# Shaping a minibinder against peptide deformylase

The binder covers a stretch of peptide deformylase that runs from a strand edge, across a hydrophobic patch, into a pocket lined by loops and a helix. This target comes from the Parcubacteria group. The 74-residue minibinder meets it with two helices and a C-terminal tail. All structures and binding effects here are computed predictions, not experimental findings.

Target sequence: MTAIVKINHPALRQIAKVVDPKTIGTAELNDILKKMSVALLACDDGVALAAPQIGLPLRIFIVSHRLFDDNDTKDIVFINPEITRLAKTKVILDEGCLSVPGSYGKTKRAPKATVTALDETGRRFTWSGTGLMAQIFQHETDHLNGILFSDHATDLKNHFPDEPKI

Starting binder: VVVVSVKSFTREQRRGVDELMAELRAELGVEVTYDEEEGVLVLRADDDADPEKLKQAEVNLRAFVYMFGRGFRI

Predicted structure:
Amino acid sequence: MTAIVKINHPALRQIAKVVDPKTIGTAELNDILKKMSVALLACDDGVALAAPQIGLPLRIFIVSHRLFDDNDTKDIVFINPEITRLAKTKVILDEGCLSVPGSYGKTKRAPKATVTALDETGRRFTWSGTGLMAQIFQHETDHLNGILFSDHATDLKNHFPDEPKI
Amino acid sequence: VVVVSVKSFTREQRRGVDELMAELRAELGVEVTYDEEEGVLVLRADDDADPEKLKQAEVNLRAFVYMFGRGFRI
């Protein structure tokens, strides 16, 4: 049973440690990834999670399979992620965080962000993210560097802004 | 071909969709069109398109649509 840590937990403020690629595929690292996926799934509105958010200062984040319309899709794993490109422009976005409950705010994010990372088999991949994926890449990478969205968000509120229904 | 259902857009969502369509075309070599009559976004790629890029484009598109009408936390 792994709980998501909240704003005062020291893991959220550490520079997360690089994962030794030789540990990818071991039972220990697979157990960590499973714990992250279970914790994320337990949050109805969670779309991504970084390892520091379960108290582990490791350079790992995952993106929830619930963003996909495919029941057989597993969470997408990013080990040792690095942003290699950001759009020069910024857009203002609504943003919240599983570790900062009751707070939503406006952040400035690049609308495009490219990440390189290792997957759960140790294979390197590059992903050019746009929209929500670009926001996720920036938000989760910040977690790995001890940065919370609330450090720079404006107009903080206790509810997500109203949006049209789909 | 990937079909993603979207019943309606706000003005800001429509601008975001148009920008996403252009970015996916430019960055990943895929075509995305909106069929207003059916209320769907349609993603098309050439027969020889890189499967990894196609999956990334599909995920980018589905994640964008996920934002409609939902609160979410990262």

Every substitution is made in the binder, and each trial starts from the best design so far.

## The second helix and the hydrophobic patch

Trial 1 makes Ala63Glu in the second helix, where alanine rests against target Leu67, Leu132 and Met133. The substitution is expected to weaken the complex greatly and is dropped. The variant cannot be placed reliably on the target, probably because this nonpolar site accommodates a larger, charged side chain poorly.

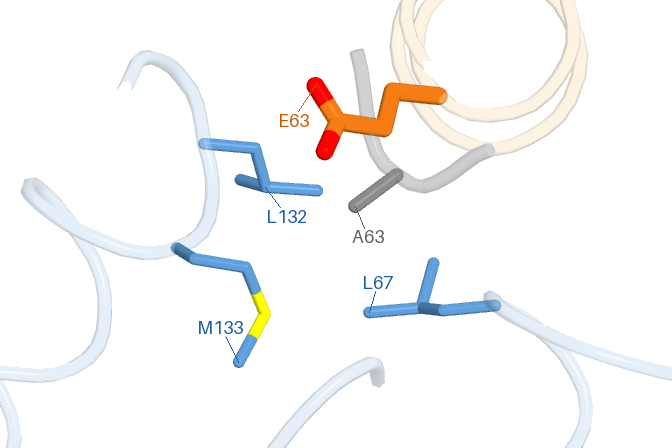
Ala63Glu with target Leu67, Leu132 and Met133, showing the old side chain in gray, the new in orange and target residues in blue. In every panel, a dashed line is a polar contact in that particular model; the discussion ignores those that don't recur across predictions.

Trial 2 makes Lys55Trp, replacing a lysine with no consistent target contact. The variant is predicted to bind more tightly than the best design so far and is carried forward. Tryptophan lies against target Ile76 and Trp127, suggesting that its broad ring buries additional hydrophobic surface.

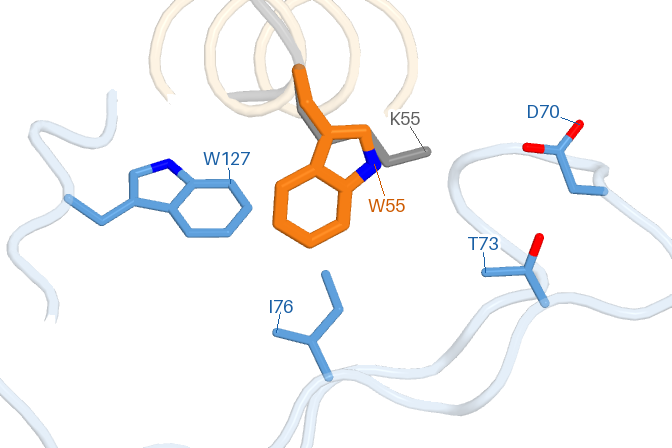
Lys55Trp with target Asp70, Thr73, Ile76 and Trp127.

## The first helix and the strand edge

Trial 3 makes Glu23Phe in the first helix, where glutamate touches target Lys112. The substitution is expected to raise affinity and is kept. Phenylalanine retains that contact and also covers target Ser128, Gly129 and Thr130. Glycine has no side chain, so the strand likely offers a flat seat for the ring.

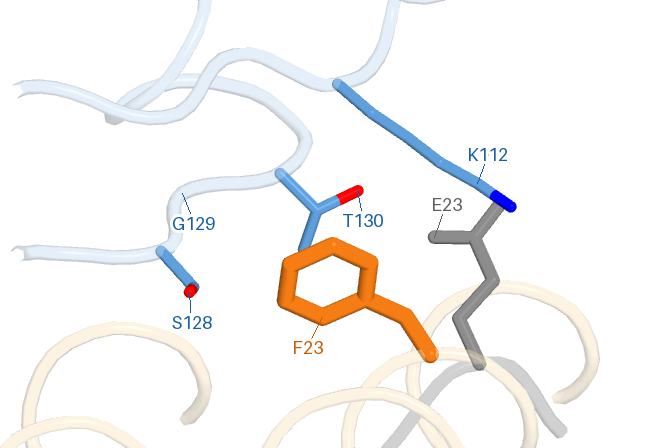
Glu23Phe with target Lys112, Ser128, Gly129 and Thr130.

Trial 4 makes Leu28His, replacing a leucine that only grazes target Ser128. The complex is expected to stay about as strong, so leucine remains. Histidine hydrogen-bonds to the Ser128 backbone, but binder Gln56 loses its bond there. With other nearby bonds also shifting, gains and losses may cancel.

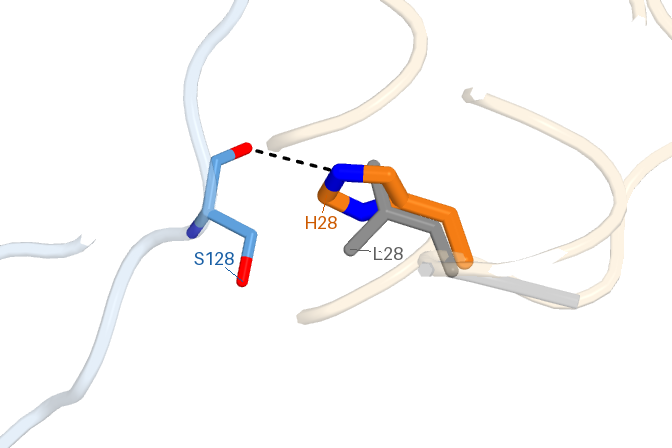
Leu28His with target Ser128.

## The pocket and its rim

Trial 5 combines Val17Leu with Ile74Ala. Val17 has no lasting target contact, while the terminal Ile74 sits among target Glu95, Gln135, Ile136, His139 and Glu140. The variant is predicted to bind about as tightly as the best design so far and is set aside. Leu17 gains no stable contact. Ala74 touches target Ala48 and His139, keeps backbone hydrogen bonds to Gly96, Leu98 and His139, and adds one to Gln53. These bonds may anchor the tail with either side chain.

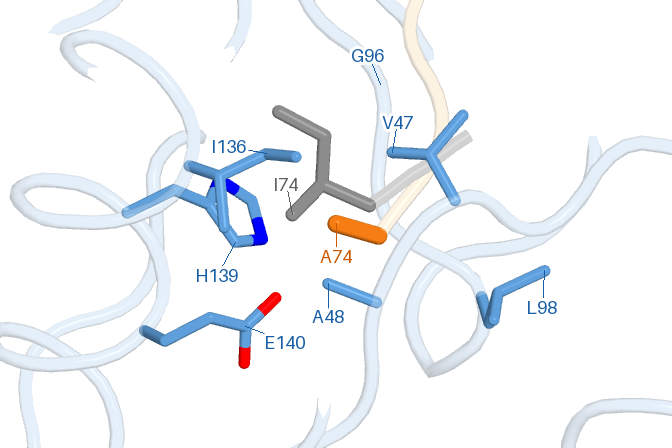
Ile74Ala with target residues including Ala48, Gly96, Leu98 and His139.

Trial 6 makes Tyr66Phe in the second helix, where tyrosine leans on target Val47, Arg66 and Leu67. The substitution is expected to lower affinity and is dropped. Phenylalanine touches the same residues, so the contacts do not explain the loss. The hydroxyl may suit a partly exposed site.

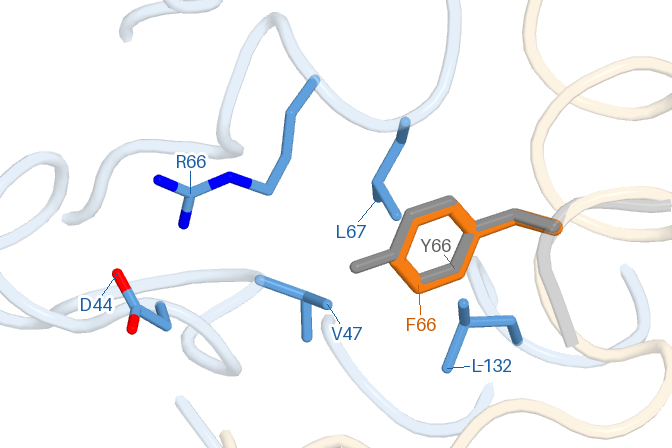
Tyr66Phe with target Asp44, Val47, Arg66, Leu67 and Leu132.

Trial 7 pairs Glu31Asp, at a strand position without regular target contact, with Ile74Ala in the pocket. The pair is expected to leave the strength of the complex essentially unchanged and is not kept. Asp31 finds no steady partner, and Ala74 repeats its earlier contacts.

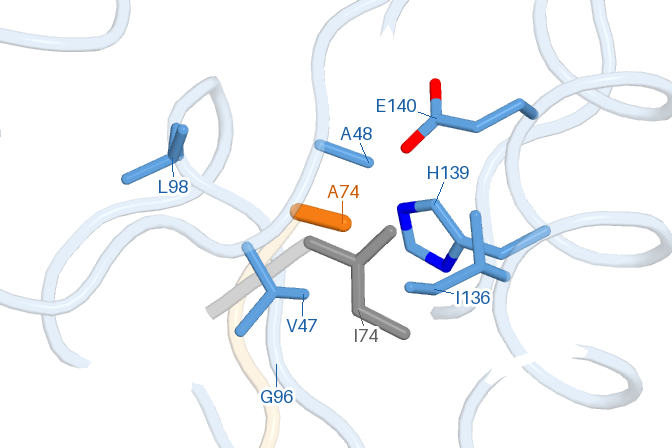
Ile74Ala with target residues including Val47, Ile136 and Glu140.

Trial 8 makes Ile74Ala alone, shortening the same pocket side chain. Affinity is expected to remain about the same, and isoleucine stays. As in both paired trials, binder Phe72 gains contacts with target Glu95, Gly96 and Gln135, which may compensate. The result also suggests that Val17Leu and Glu31Asp have little effect.

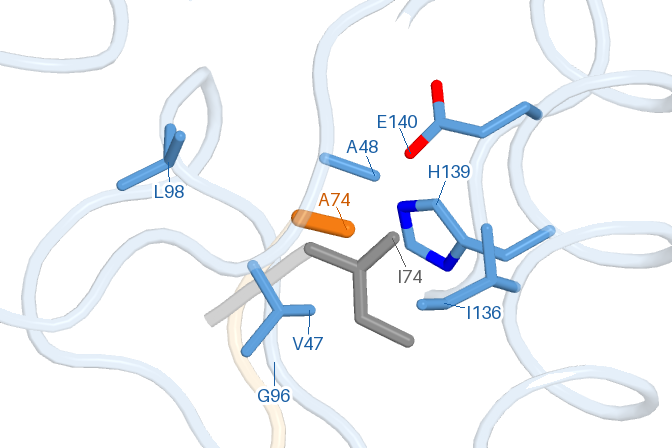
Ile74Ala with target residues including Ala48, Ile136 and His139.

## The strand edge and the base of the tail

Trial 9 combines Gln56Glu with Gly71Pro. Gln56 touches target Trp127 and hydrogen-bonds to the backbone of Thr126 and Ser128, while Gly71 brushes target Asp45 and Phe160. The variant is predicted to bind far less tightly and is discarded. Pro71 rests on Phe160, and Glu56 loses the Thr126 bond, plausibly because a carboxylate cannot donate hydrogen bonds as an amide does.

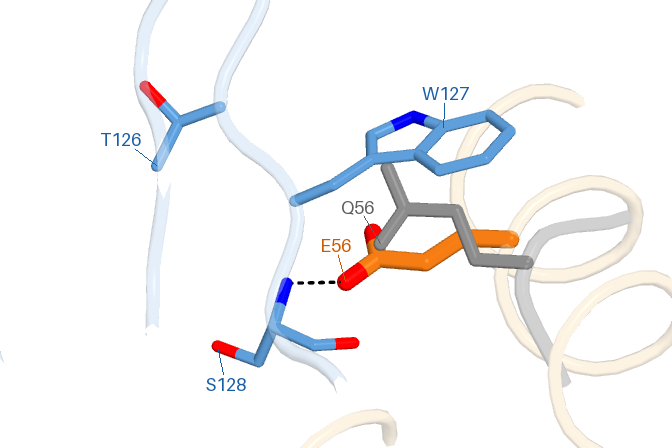
Gln56Glu with target Thr126, Trp127 and Ser128.

Trial 10 changes the same two residues with Gln56Glu and Gly71Val. The pair is expected to lower affinity sharply and is also discarded. Val71 reaches target Tyr104 and Phe160, but the Thr126 bond is again missing. Both trials add a charge and remove a flexible glycine, so either change, or both, could be responsible.

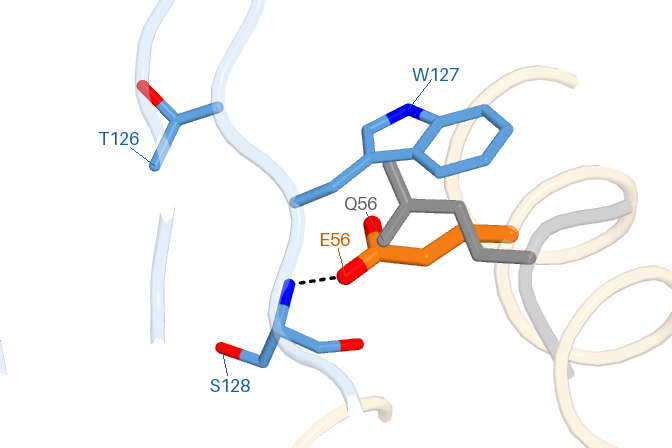
Gln56Glu beside target Thr126, Trp127 and Ser128.

## The binder's sheet and first helix

Trial 11 makes Leu43Met, at a strand position with no persistent target contact. The complex is expected to be about as strong, and leucine is retained. Methionine does not engage the target either, which fits a conservative change outside the interface.

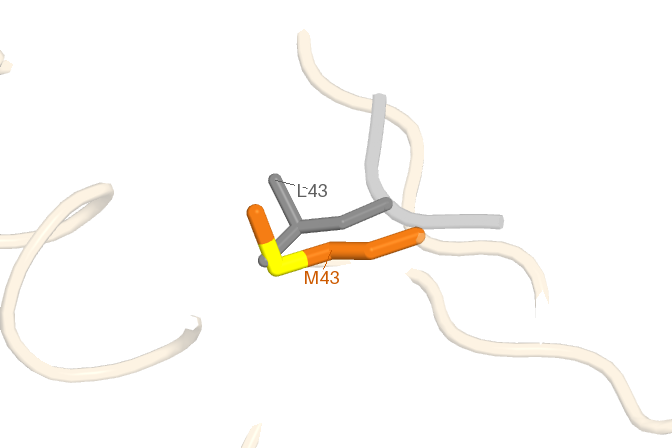
Leu43Met, with no target residue near enough to draw.

Trial 12 makes Glu27Asp, shortening a side chain that forms a salt bridge with target Arg85. The variant is predicted to bind about as tightly as the best design so far and is not adopted. Aspartate keeps the bridge, so either length appears adequate.

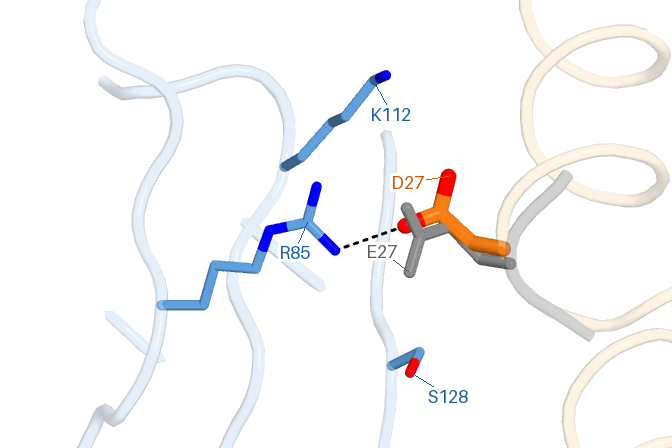
Glu27Asp with target Arg85, Lys112 and Ser128.

Trial 13 makes Phe23Trp, enlarging the ring that covers target Lys112 and Ser128 through Thr130. The substitution is expected to leave affinity roughly intact, so phenylalanine stays. Tryptophan covers the same residues, suggesting that the smaller ring already suffices.

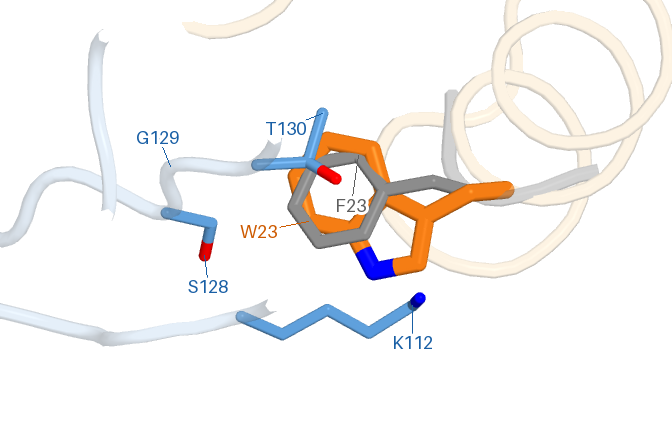
Phe23Trp with target Lys112, Ser128, Gly129 and Thr130.

## The second helix and the tail

Trial 14 combines Asn60Gln with Phe72Val. Asn60 touches target Trp127 and Thr130 and hydrogen-bonds to the backbone of Ser128 and Thr130. Binder Phe72 lies against target Val47, Leu132 and Phe160. The pair is expected to strengthen the complex, and both are carried forward.

Gln60 keeps those hydrogen bonds and reaches target Met133, while Val72 touches only target Val47. Binder Lys53, Ala63 and Phe68 gain interactions with target Thr126, Leu67 and Ile166, respectively. The helix may settle more favorably, but neither substitution can be credited alone.

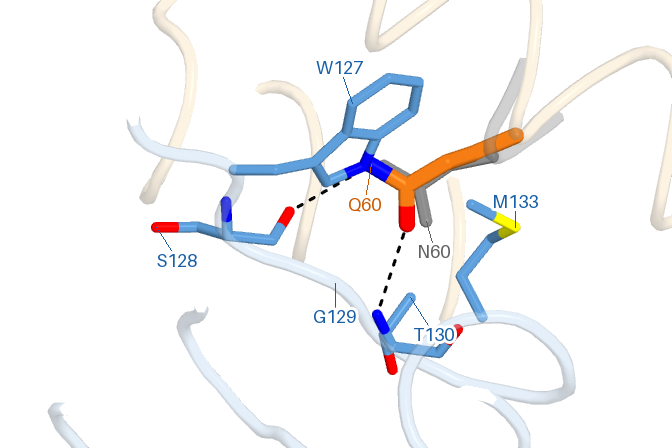
Asn60Gln with target Trp127, Ser128, Gly129, Thr130 and Met133.

Trial 15 makes Val65Ala, at a helix position with no sustained target contact. The variant is predicted to bind far less tightly and is dropped. Alanine makes no steady contact either, yet binder Glu52, Lys53 and Phe68 lose their interactions with target Arg123, Thr126 and Ile166. Valine may support the internal packing that positions the helix.

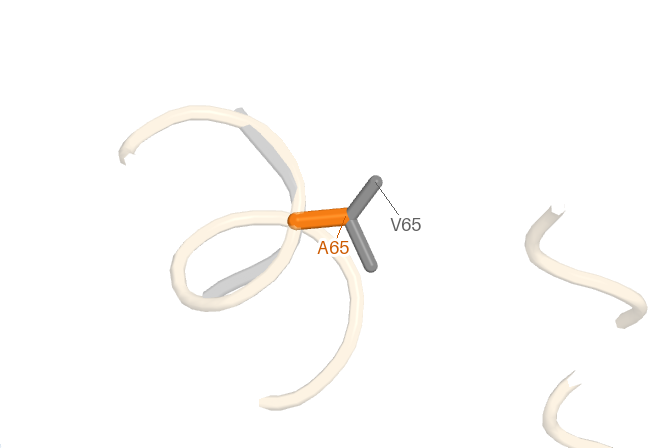
Val65Ala, with no target residue near enough to draw.

Trial 16 combines Gln60Thr with Val72Phe. Gln60 bonds to the target's strand edge and touches Met133, while Val72 touches target Val47. The pair is expected to lower affinity greatly and is not kept. Phe72 regains target Leu132, but Thr60 loses the hydrogen bonds and only skims the surface. Threonine is probably too short, although its effect is not isolated.

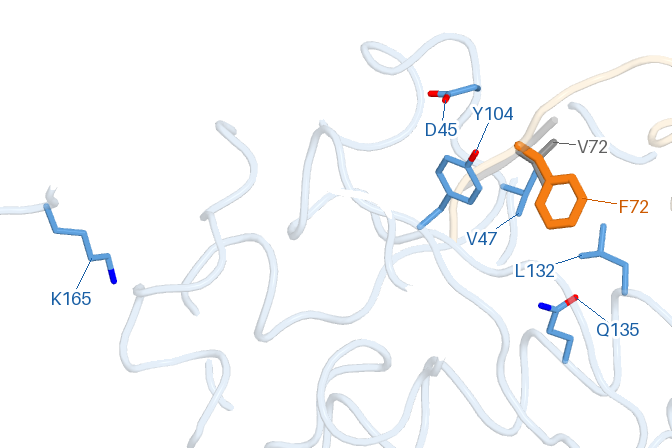
Val72Phe with target residues including Val47 and Leu132.

## The whole interface

The best design overall comes from trial 14 and carries Glu23Phe, Lys55Trp, Asn60Gln and Phe72Val. It is predicted to bind far more tightly than the starting binder.

Final binder: VVVVSVKSFTREQRRGVDELMAFLRAELGVEVTYDEEEGVLVLRADDDADPEKLWQAEVQLRAFVYMFGRGVRI

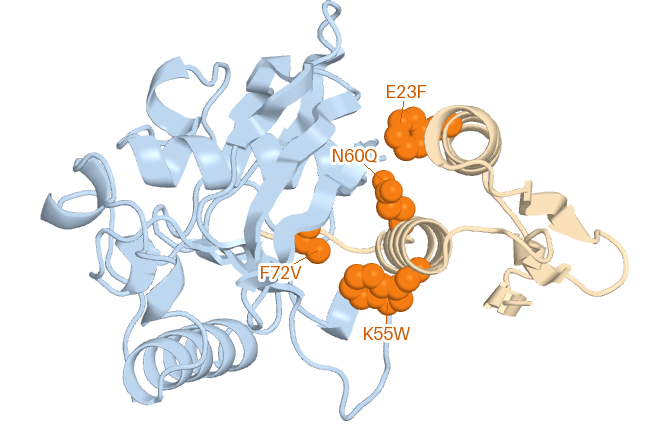
The final complex, with the target in pale blue, the binder in pale orange and side chains that differ from the start as orange spheres.

The predictions favor a binder with an aromatic ring at position 23, over target Gly129, and tryptophan at 55, against target Ile76 and Trp127. They favor small, nonpolar alanine at 63, tyrosine at 66 and, on the evidence of paired substitutions, amides at 56 and 60 that reach the target's strand backbone. Either acidic residue serves at 27. The preferred tail has Gly71, Val72 in company with Gln60, and backbone hydrogen bonds from residues 73 and 74, with isoleucine or alanine acceptable at 74.

The predictions argue against glutamate at 63, removing the hydroxyl at 66, and the paired changes that introduce Glu56 or Thr60. They also disfavor trimming binder Val65, which appears to matter without itself holding the target.